How does a small protein grip a helical surface where the few greasy side chains lie scattered among lysines, glutamates and small residues? It has to cover the nonpolar patches while leaving polar groups either paired or in water. That is the problem posed by this site on the Essential protein Yae1 N-terminal domain-containing protein of Eubacterium ventriosum.

The target sequence: MSYNTEMDRQYKRGLAEGWRKGIAEGKAQGSGQVNKLIKALMSEKKYDELEKSAEDESYQKELMKKYKIME

The starting design, a helical minibinder of 83 residues: SRRLAIRADEIAEALQEILDAGDGVDIDLVKSLIDDARRIKAEAEAADSSDEIKEVKRQLSALAKALELVRENQRIQRALKNQ

Predicted structure:
Amino acid sequence: MSYNTEMDRQYKRGLAEGWRKGIAEGKAQGSGQVNKLIKALMSEKKYDELEKSAEDESYQKELMKKYKIME
Amino acid sequence: SRRLAIRADEIAEALQEILDAGDGVDIDLVKSLIDDARRIKAEAEAADSSDEIKEVKRQLSALAKALELVRENQRIQRALKNQ
Repeated sequence: MSYNTEMDRQYKRGLAEGWRKGIAEGKAQGSGQVNKLIKALMSEKKYDELEKSAEDESYQKELMKKYKIME
Repeated sequence: SRRLAIRADEIAEALQEILDAGDGVDIDLVKSLIDDARRIKAEAEAADSSDEIKEVKRQLSALAKALELVRENQRIQRALKNQ
């Protein structure tokens, strides 16, 4: 069993989970929203908030609403 | 602090590699983060006081996390293309 086969299997597993409820499209759109959030938080020097948002998806969405990134 | 400046350079180099690849990345964001890394490097070189060093460390930590998030977004975009 090669390292490439295991990494590819993990990749496909993540994609399958994301597609279950159309979440894959939401995550692609969400990655653009995350990029906007990173830019906002770094420019305002909100370093603790950036690190927490990377670990807590609910908090991340809360910040996105605050910055009017999420409708 | 020269050590902190070297770390800022390492992150800038990683960001530049992502920019050069160009696949699955937000070009404007990555360029902005490279600019941040250069500014943080200059601040690290100038930092003398305990408070200045702590602030540079906080900025570097956030910059490193931003790099992680950019890489994760790139993986997501690439994975979607490979289906």

Every structure and every change in binding described here comes from calculation, not experiment. Each candidate is made from the best design so far, the incumbent, and compared with it.

## Candidate 1

What does D36Y do in the binder's second helix? It is predicted to impair binding. Asp36 only grazes target Met42, and with tyrosine the binder cannot be placed reliably, perhaps because the ring lacks room.

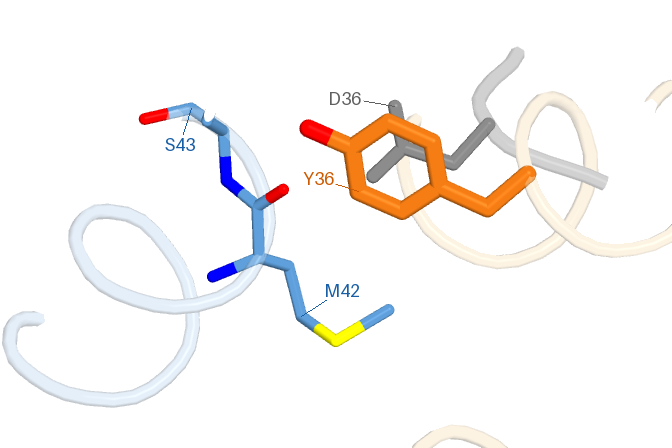
D36Y beside target Met42 and Ser43, with the old side chain gray, the new one orange and target residues blue. Dashes in these pictures mark polar contacts in a single prediction; some don't hold up in repeat predictions, and the text doesn't count them.

## Candidate 2

How does the third helix take S61K, A62I and K65T? They bring a large predicted loss. In the incumbent, Ser61 hydrogen-bonds to target Glu51, Ala62 rests against target Tyr47, and Lys65 lies along target Leu50, Glu51 and Ala54, pairing with Glu55. No dependable pose emerges afterward, and no single substitution can be blamed.

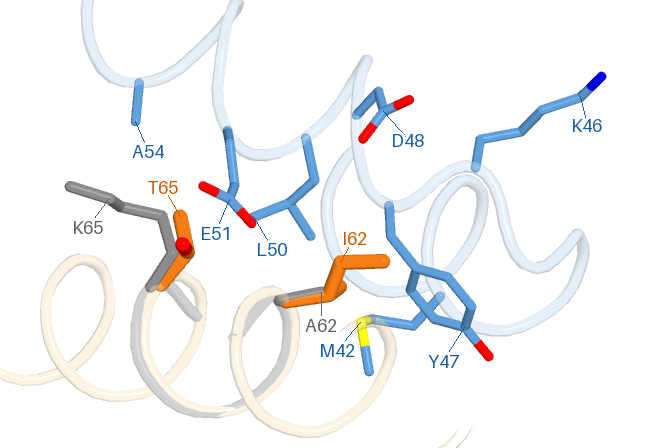
A62I and K65T, laid onto the earlier pose, near target Tyr47, Leu50, Glu51 and Ala54.

## Candidate 3

What about Q77T, farther along that helix? It is predicted to be tolerated, without advantage. Binder Gln77 hydrogen-bonds to target Ser31, whereas threonine makes no lasting contact, so that bond appears dispensable.

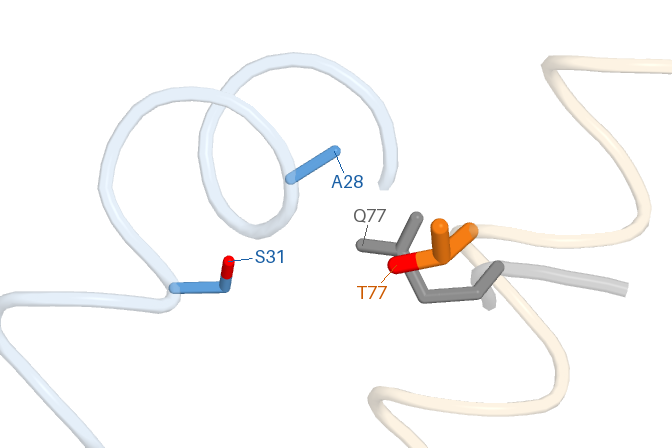
Q77T beside target Ala28 and Ser31.

## Candidate 4

And if Q77I arrives with R2P and R78Q? The result is a large predicted gain, and all three are carried forward. Binder Ile77 packs against target Ser31 in place of the hydrogen bond, while positions 2 and 78 have no stable target contact before or after. Binder Asn73 also settles against target Asn35, and binder Arg58 leaves target Tyr47. Nonpolar packing at 77 is a plausible cause, but its effect is not isolated.

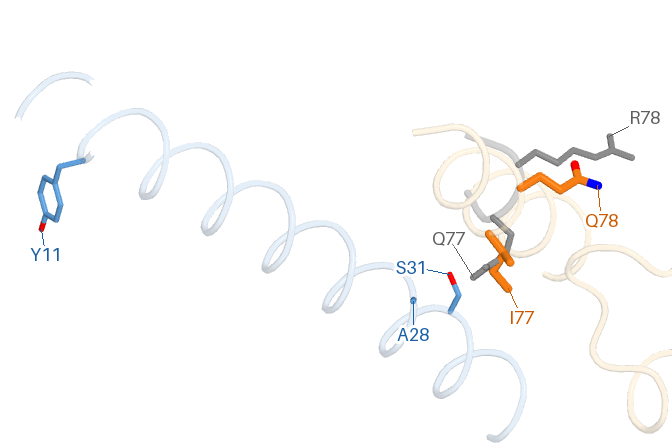
Q77I and R78Q with target Tyr11, Ala28 and Ser31.

## Candidate 5

What follows from K65S? Predicted binding hardly moves, and the incumbent stays. Binder Lys65 lies against target Leu50 and Ala54, which serine merely brushes. Hydrogen bonds to target Tyr47 and Glu51 disappear, but new packing elsewhere on target Val34, Met42 and Leu50 may compensate.

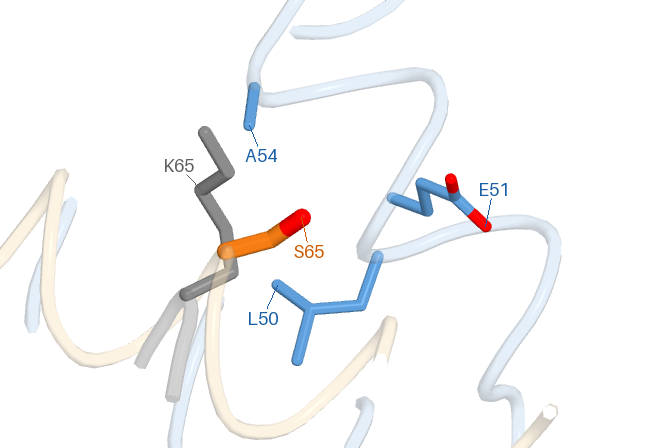
K65S near target Leu50, Glu51 and Ala54.

## Candidate 6

How does K65L compare? The calculation disfavors it. Leucine keeps lysine's partners and adds target Lys12 and Glu51, but in a shifted pose: binder Leu69 leaves target Ala54, and binder Asn73 loses its bond to the target's Ser31 backbone and its packing on Asn35. The local gain seems to cost more along the helix.

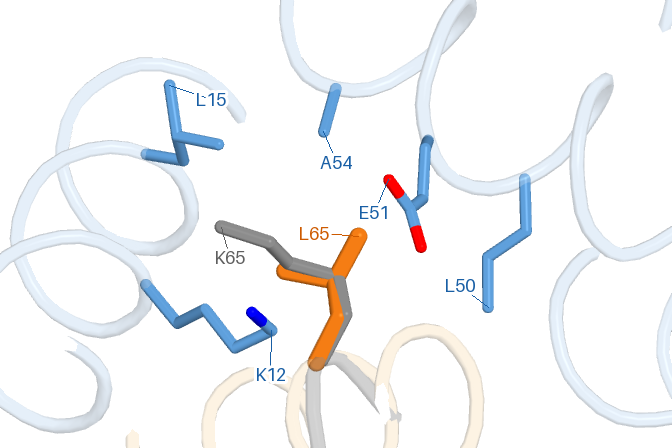
K65L, with the old binder laid onto the new pose, near target Lys12, Leu50, Glu51 and Ala54.

## Candidate 7

What should we expect from E55A, L69F and I76T? They are predicted to be severely damaging. Binder position 55 loses a glancing contact with target Tyr47. Binder Leu69 meets target Ile38 and Ala54, whereas phenylalanine meets Trp19, Ile23, Val34 and Ile38, and position 76 moves from target Lys27 to Ile23. The changed partners suggest a displaced binder, though any of the substitutions could contribute.

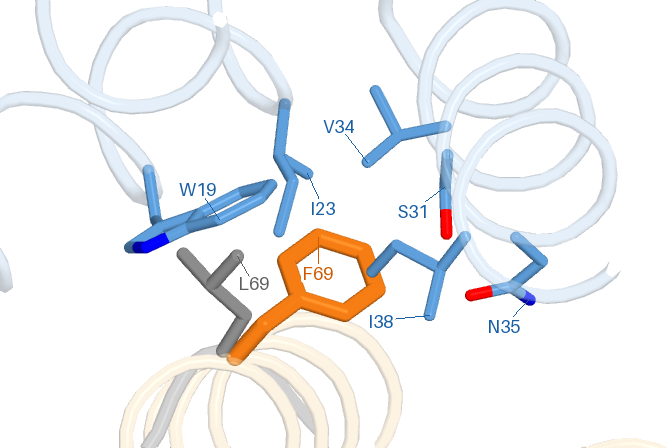
L69F, with the old binder laid onto the new pose, near target Trp19, Ile23, Val34 and Ile38.

## Candidate 8

How does L63F fare? It is predicted to diminish binding. Binder Leu63 scarcely reaches target Met42, while phenylalanine contacts both Met42 and Tyr47. Yet binder Lys65 and Asn73 lose packing on target Leu50 and Asn35, respectively, so the ring may wedge the helices apart.

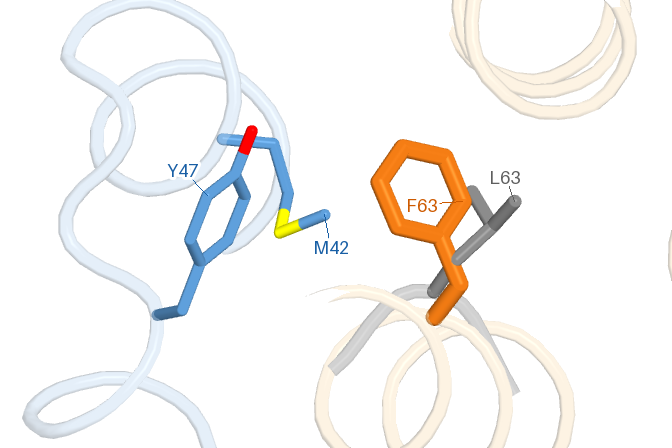
L63F beside target Met42 and Tyr47.

## Candidate 9

What comes of L33V, which removes one carbon from the second helix? A large predicted loss follows. Binder Leu33 presses against target Met42, and valine yields no trustworthy pose. Methionine's flexible, nonpolar side chain suits leucine, and valine is probably too short to reach it.

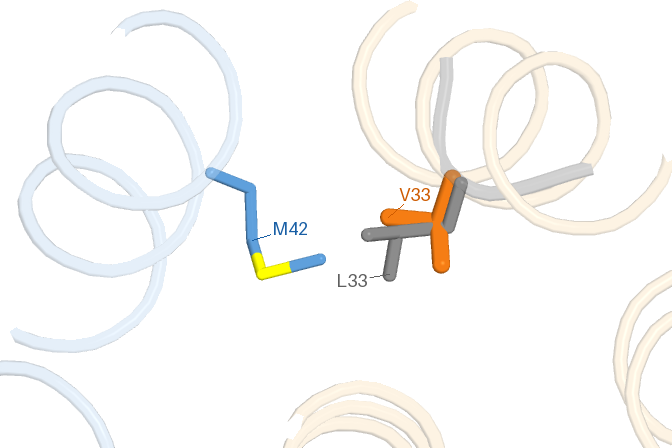
L33V, laid onto the earlier pose, beside target Met42.

## Candidate 10

And the same exchange one turn earlier, L29V? This is predicted to improve binding and joins the incumbent. Valine keeps leucine's contacts with target Asn35 and Lys39 but gives up Ile38, which binder Leu33 takes over. Binder Ser32 and Asp36 now pack against target Lys39 and Met42, respectively, suggesting that the smaller residue lets the helix sit closer.

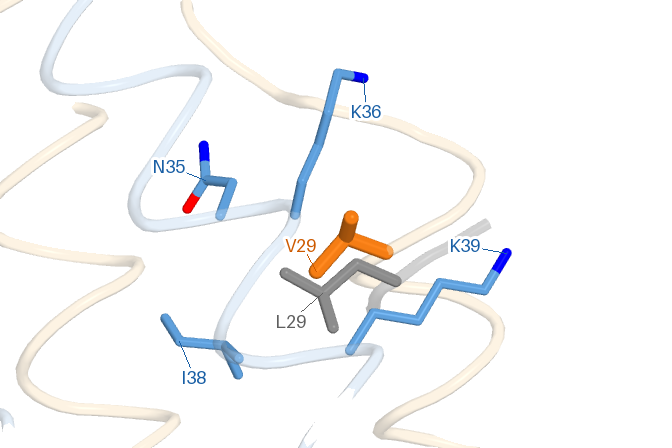
L29V among target Asn35, Lys36, Ile38 and Lys39.

## Candidate 11

What does Q83N do at the binder's tip? The calculation is indifferent, so glutamine stays. Gln83 only skims target Ala24 and asparagine holds no steady contact, so there is apparently little to lose.

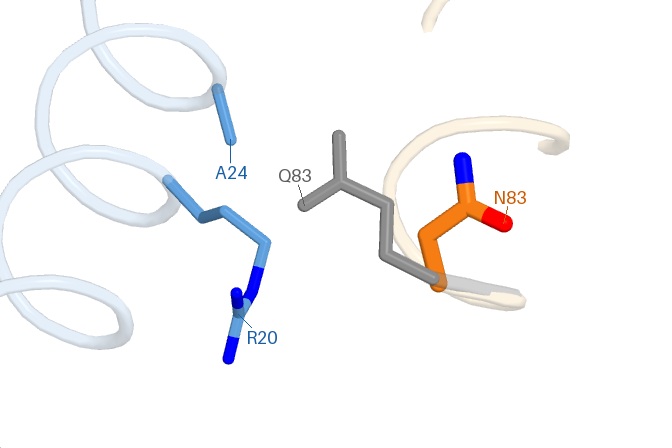
Q83N near target Arg20 and Ala24.

## Candidate 12

Which way does L80A go? It is predicted to boost binding, and it is kept. Binder Leu80 spans target Ala24, Lys27 and Ala28, while alanine meets only Ala24. However, binder Ile76 gains packing on target Lys27 and Ser31, and binder Ile77 on target Ala28, although binder Leu69 leaves target Ala54. Alanine facing alanine may allow the helices to draw together.

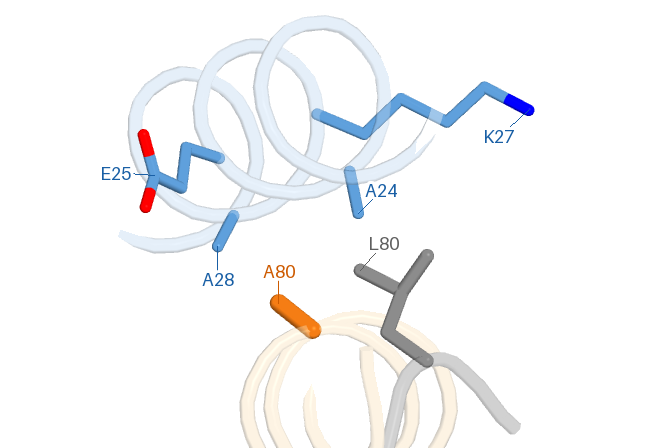
L80A opposite target Ala24, Lys27 and Ala28.

## Candidate 13

What happens with L33K, N73I and I76N? The calculation strongly disfavors them. In the incumbent, Leu33 covers target Ile38 and Met42, Asn73 hydrogen-bonds to target Ser31 and Asn35, and Ile76 lies on target Lys27 and Ser31. The candidate finds no reliable pose. Charging a greasy contact, deleting hydrogen bonds and making a packing residue polar could each contribute.

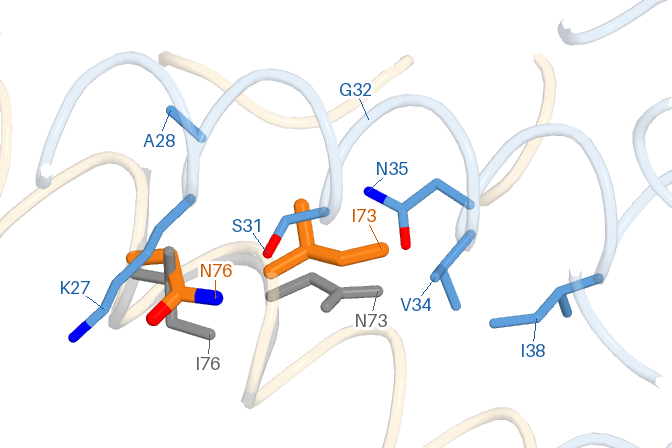
N73I and I76N, laid onto the earlier pose, near target Lys27, Ser31, Val34 and Asn35.

## Candidate 14

Where do D26W, Q59Y and I76S lead? They are predicted to impair binding greatly. Binder Asp26 forms a salt bridge with target Lys36, which tryptophan cannot make. Tyrosine replaces the binder amide bonded to target Tyr47, and serine offers target Lys27 and Ser31 less surface than isoleucine. Without a credible pose, these remain possible explanations only.

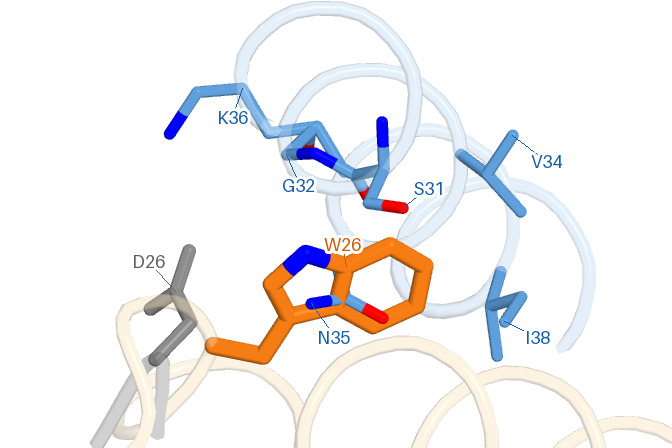
D26W, laid onto the earlier pose, near target Gly32, Asn35 and Lys36.

## Candidate 15

How about Q59L, S61A and Q83E? Together they give a large predicted loss. Binder Leu59 still touches target Tyr47 and Ala61 grazes target Glu51, but neither side chain can keep its predecessor's hydrogen bond. Position 83 largely withdraws from target Lys21 and Ala24, and the salt bridge to target Lys36 breaks. Lost polar pairing is a likely cause, though blame cannot be apportioned.

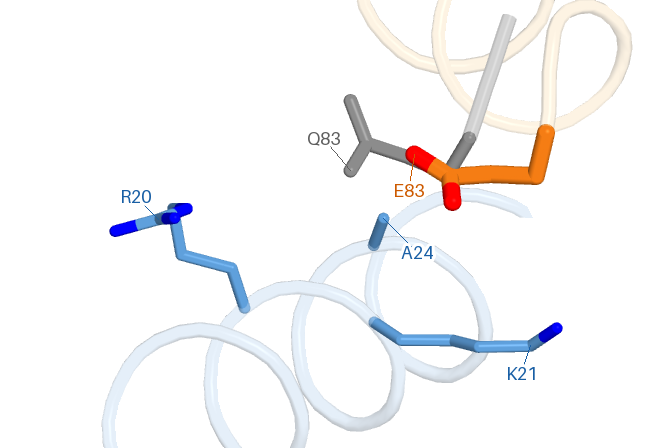
Q83E near target Arg20, Lys21 and Ala24.

## Candidate 16

What is the effect of D36A? It is predicted to be tolerated, leaving the incumbent in place. Alanine gives up aspartate's packing on target Met42, and binder Gln59 loses its bond to target Tyr47. New contacts may offset this: binder Ser32 bonds to target Ser43, and binder Arg39 meets target Lys45.

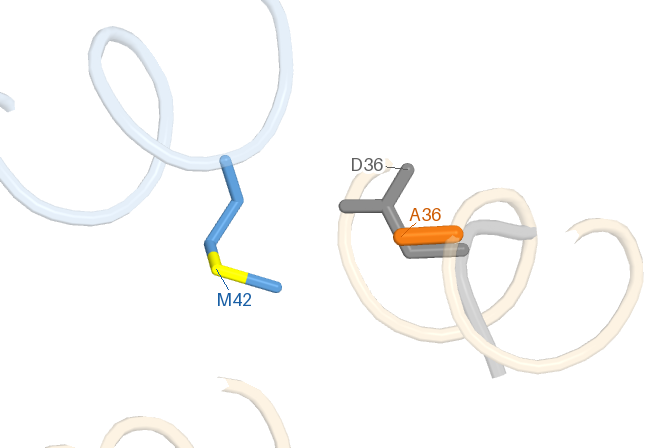
D36A beside target Met42.

## Candidate 17

What do E10D, S32Q and R38Q bring? There is no appreciable predicted gain or loss, and they are not kept. Binder positions 10 and 38 stay clear of the target. Gln32 retains serine's packing on target Lys39 and adds hydrogen bonds to that residue's backbone and to target Ser43. The contacts do not explain why these bring no benefit.

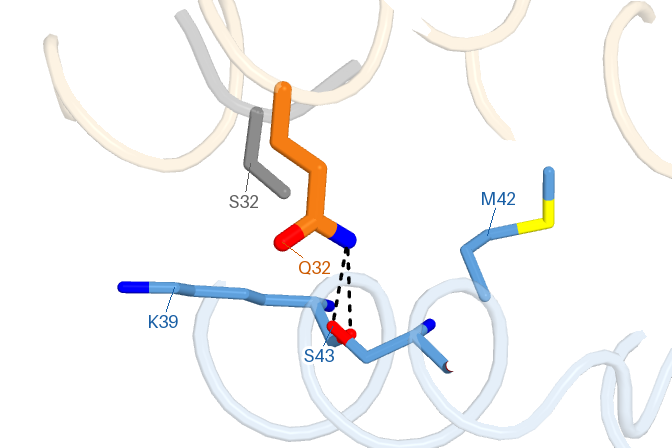
S32Q near target Lys39, Met42 and Ser43.

## What this target wants

The best design is candidate 12, which carries R2P, L29V, Q77I, R78Q and L80A and shows a large predicted gain over the start.

Its sequence: SPRLAIRADEIAEALQEILDAGDGVDIDVVKSLIDDARRIKAEAEAADSSDEIKEVKRQLSALAKALELVRENQRIIQAAKNQ

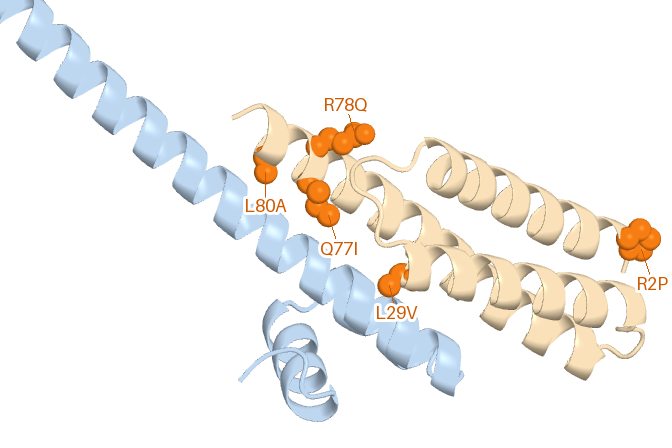
The final complex, with the target pale blue, the binder pale orange and side chains that differ from the start as orange spheres.

In this confidently modelled interface, the binder's second and third helices do most of the work. The predictions favor aliphatic side chains of well-matched length: Leu33 against target Ile38 and Met42, and the smaller Val29 and Ala80 opposite target Asn35 and Ala24. Combined substitutions also support, less directly, binder Leu69 on target Ile38 and binder Ile76 and Ile77 around target Ser31.

The favored polar pairings, likewise inferred from combinations, are binder Asn73 with target Ser31 and Asn35, Asp26 with target Lys36, Gln59 with target Tyr47, and Ser61 with target Glu51, although the last two bonds can lapse when other contacts form.

The predictions discourage shortening binder position 33, placing aromatic rings at 36 or 63, and putting leucine at 65, while small residues at 36 and 65 are tolerated. Overall, they favor side chains that let their neighbors fit over those that simply touch more of the target.